A tyrosine on a loop of the target, with side chains from both binder helices gathered around it, is our landmark on this site. The target was a DUF1801 domain-containing protein from Alphaproteobacteria, possibly a single domain of it, and its partner was a 65-residue minibinder. Every structure and binding effect here was predicted by computation, and none was measured in a laboratory.

The target sequence: MPKHKTIDEYIRDCPDAVQPLLETLRAFIHETLPGAGEGMKYGAPIFYNANKVPVIYLFGGRDHVNFGFLKSAELCDPDGVLKGSGKPSKHLQVFPDRPIDQSVLINFVRQCDDMKP

The starting binder: MSDEEERELDKRFQKDMEKVIYYADQLEELFRRTGDANSKEFKELQKEYDKYEALIRRYNELRNQ

The predicted pose of the binder on its target:
Amino acid sequence: MPKHKTIDEYIRDCPDAVQPLLETLRAFIHETLPGAGEGMKYGAPIFYNANKVPVIYLFGGRDHVNFGFLKSAELCDPDGVLKGSGKPSKHLQVFPDRPIDQSVLINFVRQCDDMKP
Amino acid sequence: MSDEEERELDKRFQKDMEKVIYYADQLEELFRRTGDANSKEFKELQKEYDKYEALIRRYNELRNQ
């Protein structure tokens, strides 16, 4: 499998059904996380906070996107809405045919802003 | 691909993603401690990281089938 150099290349190789959602979530991360950076790492889109900490990944599935949090132990999730083992990551699933629950995403994305190396 | 096959693919992806992140963290910690990317321990961790990163990239093909 060829290695994607950019998130643009990654998205173009994703299923058509999730390409617009991936672009929406990519823009949302930059709008919500001040000074965010982005790049390809681990074979996936990775997003960095202003302290250059890798905090978020995206994965385009066939009919959904996994919105992942790389440092899940540092997240406060008292209602237990994140999925995954937490060793080290957890995620939310986002679907192109459903409304995005922005309040939930904003809560976790803003928690990533304070994370330090 | 069926809904069941998609769920199984997602489960495999999630396991492999946790592994690639784990080995990346181990490589970073080892290098911070030793400054040496040529030790046997580093090369063994690099091999595990490369394995799981390649599996993550393979899911790009599988999700299109």
């Amino acid at each position: 499998m060829p290695k994607h150099k950019t998130i643009d290349e990654y998205i173009r190789d994703c299923p058509d059904a999730v390409q617009p959602l991936l672009e929406t979530l990519r823009a949302f991360i930059h709008e919500t996380l001040p000074g965010a950076g982005e790049g390809m790492k681990y074979g996936a889109p990775i997003f960095y906070n202003a302290n250059k900490v890798p905090v978020i990944y995206l994965f385009g599935g066939r009919d959904h996107v996994n919105f992942g949090f790389l440092k899940s132990a540092e997240l406060c999730d008292p209602d237990g809405v994140l999925k995954g083992s937490g060793k080290p990551s957890k995620h939310l699933q986002v679907f192109p045919d459903r409304p995005i629950d922005q309040s939930v995403l904003i809560n976790f994305v803003r928690q990533c802003d304070d994370m330090k190396p | 691909m069926s809904d069941e096959e998609e769920r199984e693919l997602d489960k495999r992806f999630q396991k492999d993603m946790e592994k690639v992140i784990y080995y990346a963290d181990q490589l970073e910690e080892l290098f911070r401690r030793t400054g040496d990317a040529n030790s046997k321990e580093f090369k063994e961790l690099q091999k595990e990281y490369d394995k799981y990163e390649a599996l993550i990239r393979r899911y790009n093909e599988l999700r299109n089938q």

That tyrosine was target Y42, and around it lay binder M17, V20, I21 and A24 from the first helix, and Y49, E53 and I56 from the second. Polar contacts spread out from there, with binder E18 reaching target S85 and binder R63 reaching target Y10. Each trial made substitutions in the best binder so far, which we'll call the current lead.

In trial 1, under E18H+I56H, interaction with the target was predicted to be strongly disfavoured. Binder E18 had hydrogen-bonded to the backbone and side chain of target S85, while I56 had rested against target Y42 and G43. With the histidines, the binder could not be placed reliably, and either substitution might have been responsible.

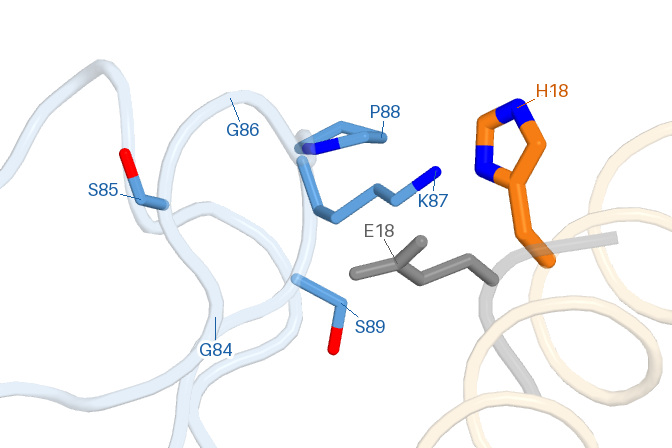
E18H beside target S85 and P88, with the old side chain in gray, the new one in orange and target residues in blue. Only one of the repeated predictions is pictured each time, with dashes for its possible hydrogen bonds; the text counts only contacts that most of the models share.

In trial 2, D10L+R57L was computed to disfavour binding. On the first helix, L10 traded hydrogen bonds with target H64 and N66 for packing against target F59. On the second, L57 still touched target K3 but gave up a hydrogen bond to the backbone of target M1. The new packing, and a salt bridge from binder E53 to target K3, apparently fell short of repaying those losses.

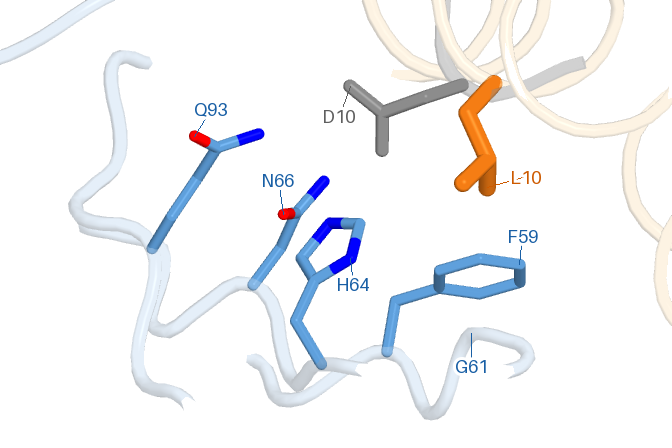
D10L with target F59, H64 and N66.

When I21M+Q65N was applied in trial 3, contact with the target was expected to weaken sharply. Binder I21 had nestled among target Y42, L70 and P88, whereas the terminal Q65 only grazed target R62. That made the loss of the branched isoleucine the likelier cause, though no dependable structure emerged to check this.

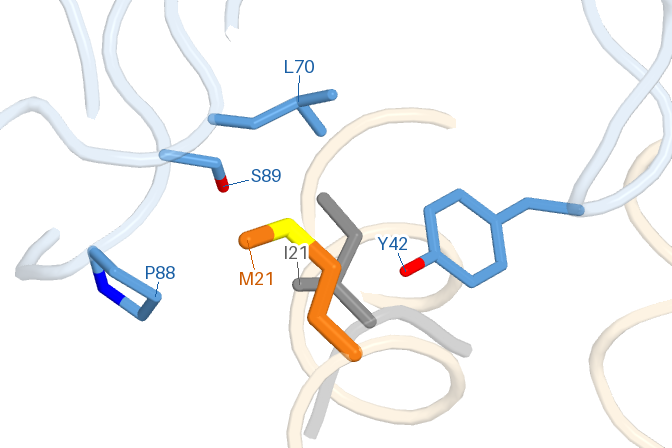
I21M among target Y42, L70 and P88.

In trial 4, grafting F13V onto the starting binder improved its modelled grip, and this became the current lead. The first-helix phenylalanine had touched target Y57 and F59, and valine kept only F59. However, binder I21 now reached target Y57, Q14 packed against target N66, and D10 hydrogen-bonded to target Q93. Perhaps the smaller side chain let its neighbours settle closer.

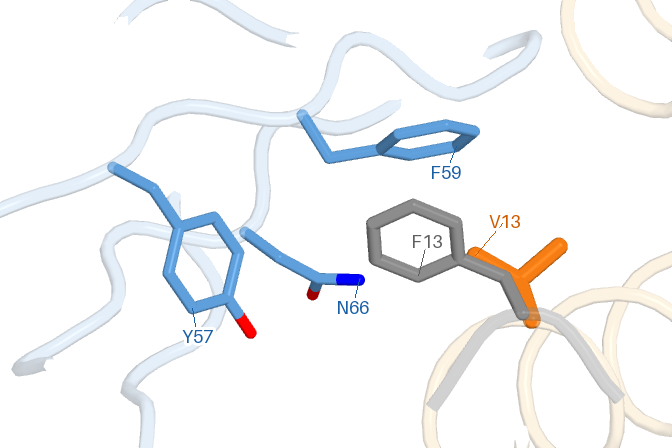
F13V facing target Y57, F59 and N66.

Under N64W, in trial 5, interaction was predicted to be disfavoured. At the end of the second helix, tryptophan preserved asparagine's hydrogen bond to the backbone of target D13 and added packing against target D13 and C14. The contacts looked richer, so they didn't explain the setback.

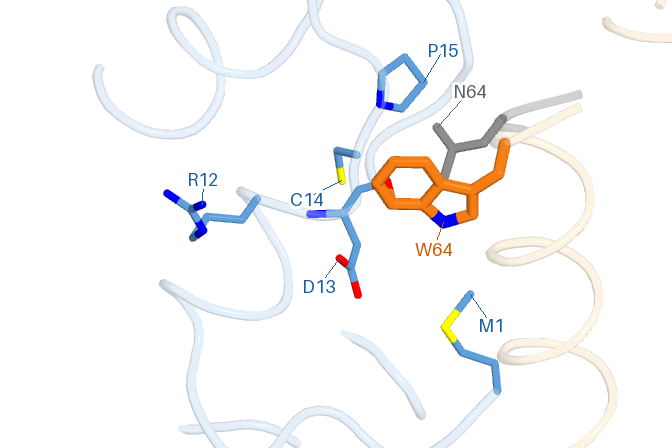
N64W beside target D13, C14 and P15.

In trial 6, R58S+R63G heavily disfavoured computed binding, leaving no trustworthy arrangement of the complex. Both arginines sat on the second helix. R58 had simply leaned on target M1, but R63 had hydrogen-bonded to target Y10 and the G60 backbone while lying along target Y10, C14 and P15. Glycine offered no side chain for that work, and may also have destabilized the helix.

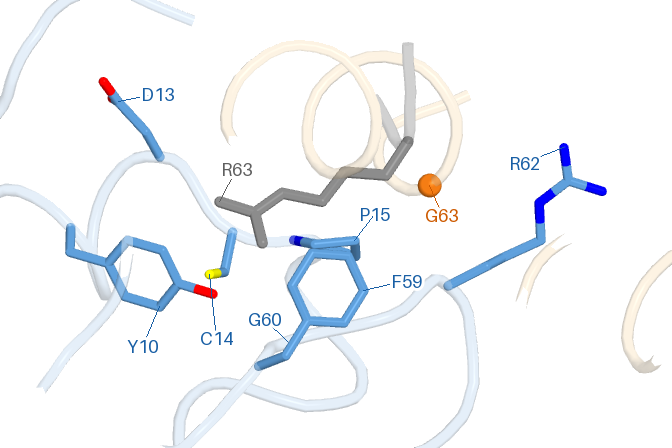
R63G with target Y10, C14, P15 and G60.

With E18M+R63S applied in trial 7, contact was expected to weaken greatly, and the binder's position became uncertain. Methionine lacked the carboxylate that had held target S85, and serine was probably too short to replace arginine at target Y10. Separate polar attachments changed together, so neither could take the blame alone.

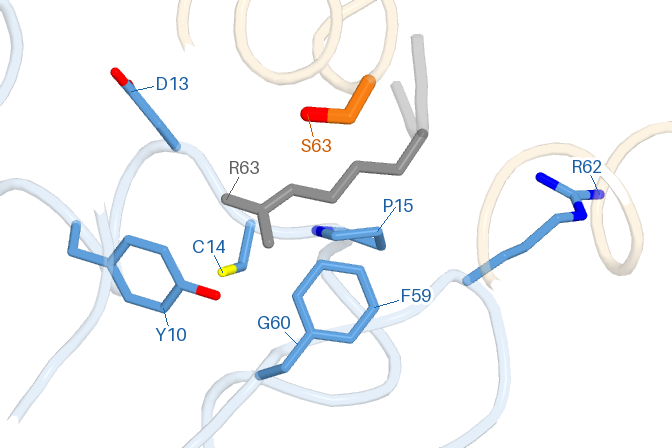
R63S with target Y10, C14, P15 and G60.

In trial 8, adding D10G+V20L+E53K to the current lead loosened its predicted grip severely. G10 kept just a backbone hydrogen bond to target N66, where aspartate had bonded to target H64, N66 and Q93. L20 still met target Y42, but K53 put a positive charge near target K3, and binder E18 lost its hydrogen bonds to target S85. Repulsion and lost bonds plausibly both contributed.

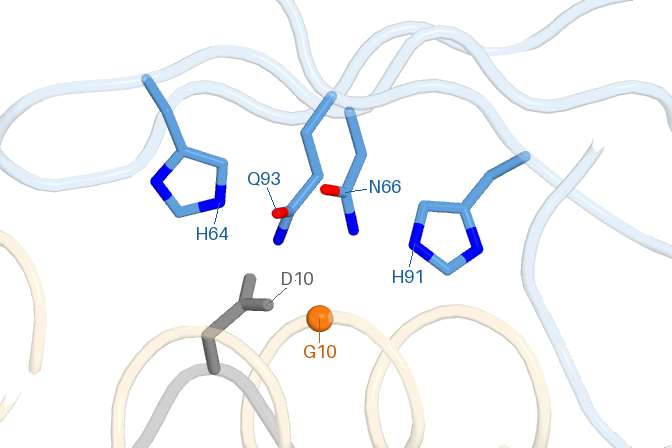
D10G near target H64, N66 and Q93.

Under I21E+I56T+R63P, in trial 9, the modelled interaction was strongly disfavoured, with no convincing placement of the binder. I21E brought charge to the hydrophobic patch around target L70, I56T shortened a side chain that had touched target G43 and F59, and R63P put a helix breaker in place of a well-connected arginine. Any of these could have hurt.

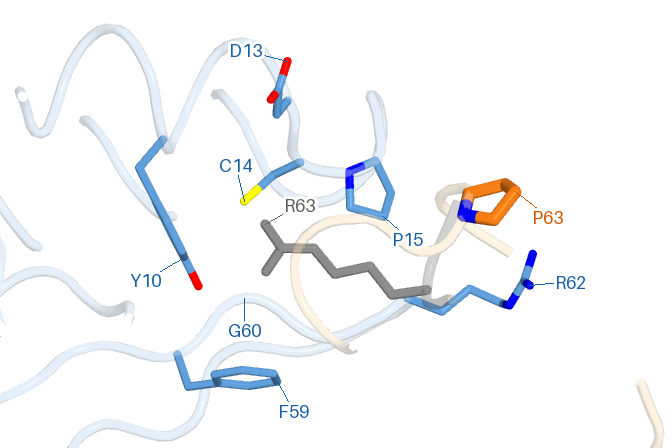
R63P, with the variant laid onto the earlier design's pose, near target Y10, C14, P15 and G60.

In trial 10, R58H alone was predicted to disfavour binding. Arginine had packed against target M1, but histidine found no lasting partner, and neighbouring binder R57 lost its own packing there. Arginine's reach seemed useful even at this edge of the site.

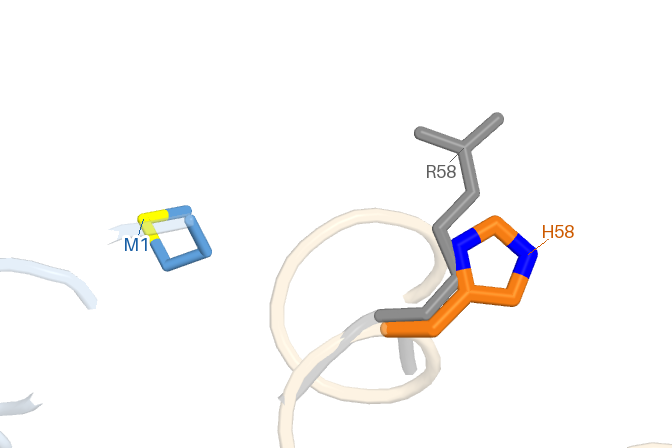
R58H near target M1.

When E18F was applied in trial 11, contact was expected to weaken drastically, and no reliable bound structure was found. Here the glutamate was changed on its own. Phenylalanine could not reproduce its hydrogen bonds to target S85, and the bulky ring may also have fitted poorly against that loop.

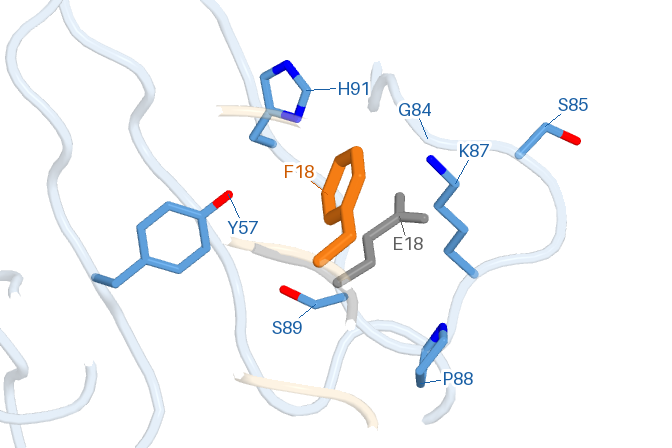
E18F beside target S85, K87, P88 and S89.

In trial 12, grafting on V13F+I21V+R63S greatly loosened the computed grip, and the binder shifted on the target. The restored F13 touched target Y57, F59, N66 and H91, but V21 kept only target Y42, losing Y57, L70 and P88. S63 merely brushed target R62, with arginine's network gone. Extra contacts around the phenylalanine evidently did not rescue the combination.

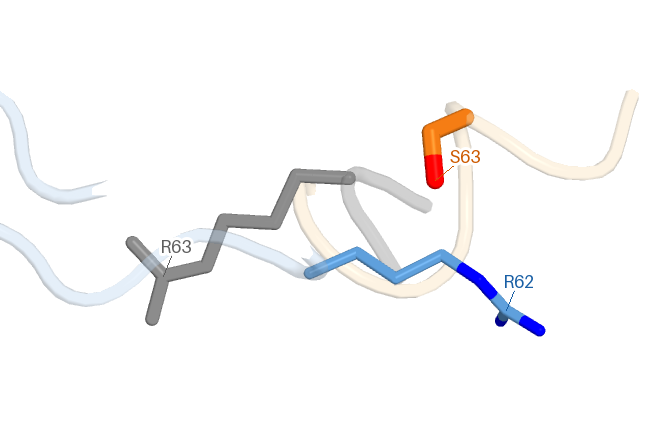
R63S near target R62, with the old binder laid onto the new pose.

Under Q14D+L62D, in trial 13, interaction was predicted to be favoured, and both substitutions joined F13V in the current lead. On the first helix, Q14 had hydrogen-bonded to target Y57 and H91, and the shorter D14 bonded to target N66 and H91. On the second, L62 had scarcely met target R62, whereas D62 made a backbone hydrogen bond to it, and its negative charge may have suited that arginine too. The pair prevailed even though binder D10 lost its bonds to target H64 and N66.

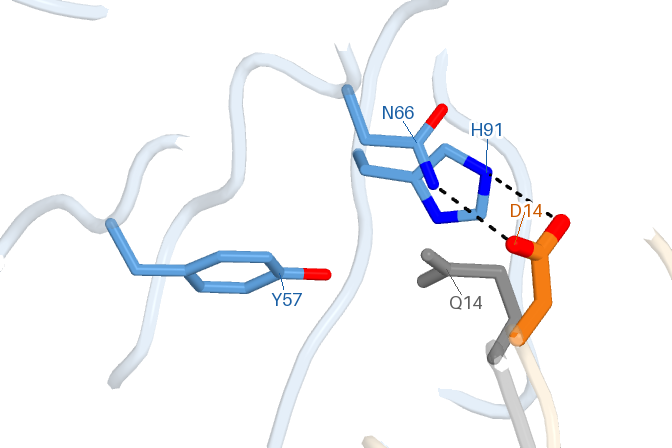
Q14D with target Y57, N66 and H91.

In trial 14, E6Q+Y49K had a roughly neutral influence on predicted binding and was not kept. Q6, early in the first helix, gave up a salt bridge to target R62 but also removed a like charge near target D63, so the effects may have cancelled. K49 packed against target Y42, which the tyrosine had by then only skimmed.

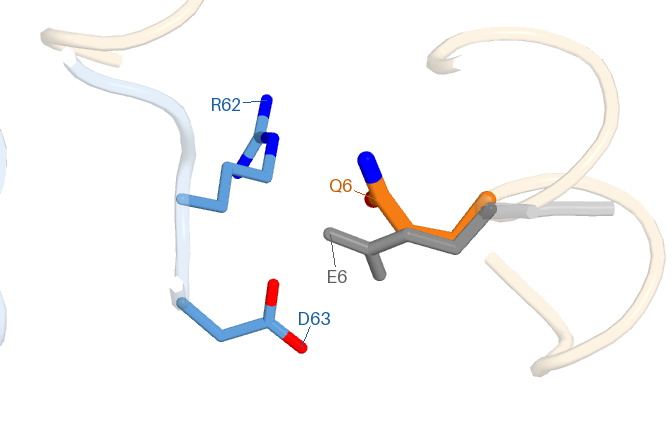
E6Q beside target R62 and D63.

When D10N+R57I+N64R was applied in trial 15, contact was expected to strengthen, and the whole set entered the current lead. N10 hardly touched the target, but it removed a negative charge near target D63. I57 left target M1 to pack against target K3, which gained a salt bridge to binder E53. R64 replaced a hydrogen bond to the backbone of target D13 with packing and a salt bridge to that residue. Better charge matching was a plausible common thread, though no substitution was tested alone.

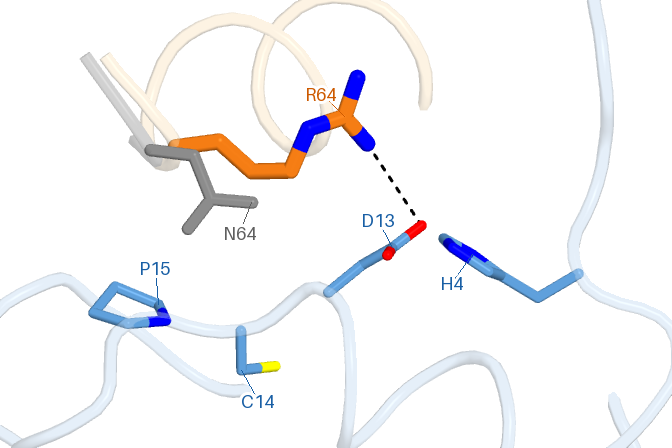
N64R with target H4, D13, C14 and P15.

In trial 16, adding A24V loosened the modelled grip dramatically. Valine touched target Y42 just as alanine had, but binder M17 and I21 both lost their contact with it. The likely reading was that a branched side chain crowded the tyrosine and spoiled the packing around it.

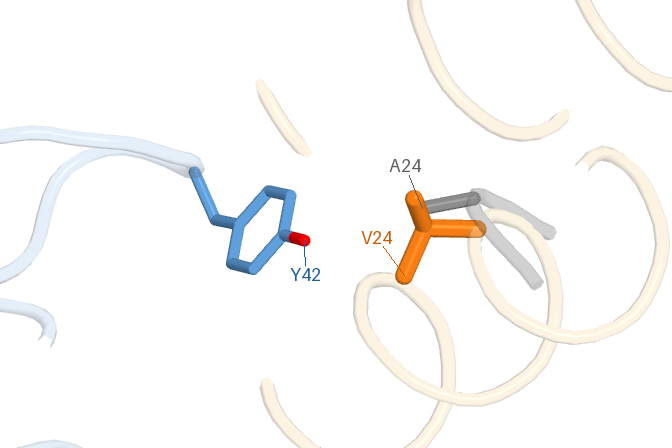
A24V against target Y42.

Under N60Q, in trial 17, the predicted interaction was essentially unaffected, and the current lead stayed. N60, on the second helix, had hydrogen-bonded to the backbone of target G43, while glutamine only grazed target Y10, G43 and F59. Gains elsewhere, including a hydrogen bond from binder D25 to target Y42, may have balanced the losses.

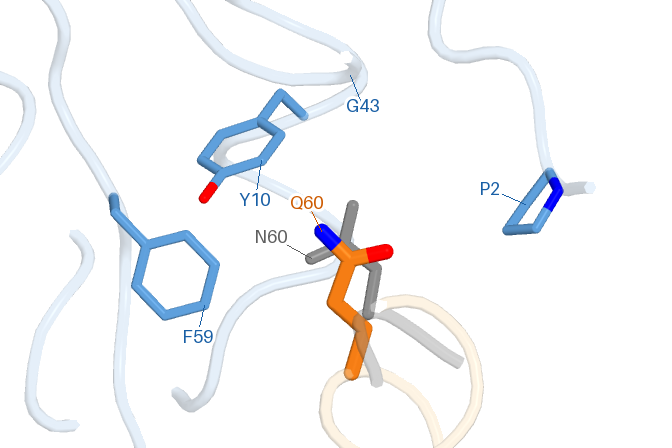
N60Q near target Y10, G43 and F59.

In trial 18, D14N+E18D+Y59L was computed to disfavour binding strongly. N14 lost the hydrogen bond to target N66, and L59, on the second helix, barely reached target F59, where tyrosine had packed. D18 still bonded to target S85 and added bonds to target S89, while binder I21 lost target Y57. The damage therefore couldn't be pinned on shortening the glutamate.

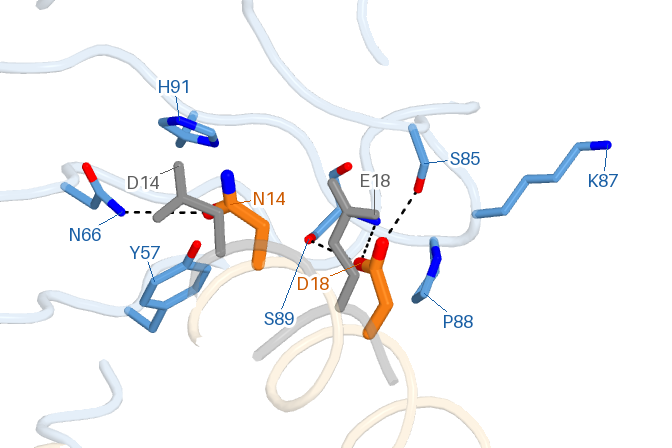
E18D and D14N with target N66, S85, S89 and H91.

The best design overall was the one from trial 15. It carried D10N+F13V+Q14D+R57I+L62D+N64R, had a confidently modelled interface, and was predicted to bind far better than the starting binder.

Its sequence: MSDEEERELNKRVDKDMEKVIYYADQLEELFRRTGDANSKEFKELQKEYDKYEALIIRYNEDRRQ

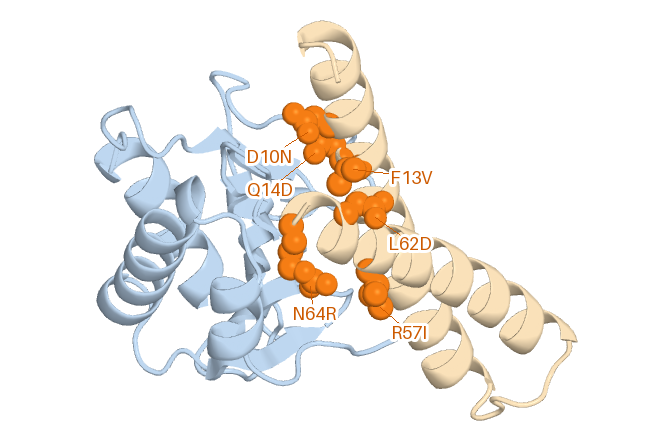
The whole final complex, with the target in pale blue, the binder in pale orange and side chains that differ from the start as orange spheres.

So what did this target want from a binder? At the centre, the predictions favoured a close hydrophobic fit around target Y42, built from binder M17, V20, I21 and a small A24, with Y49 and E53 alongside. Extra bulk could be costly: valine beat phenylalanine at binder position 13, and alanine far outdid valine at 24.

Around that centre, they favoured polar side chains with the reach to meet their partners: binder E18 at target S85, D14 at target N66 and H91, and R63 along target Y10, C14 and P15. At the edges, they favoured matched charges, with binder R64 by target D13, E53 and a hydrophobic I57 by target K3, D62 by target R62, and a neutral N10 in place of the acid near target D63. Most of these preferences were inferred from grouped substitutions.

The predictions argued against an aromatic ring at binder position 18, tryptophan at 64, histidine at 58 and crowding at 24. They also counselled keeping binder I21 and R63, since every variant that replaced either fared far worse, although always in company with other substitutions.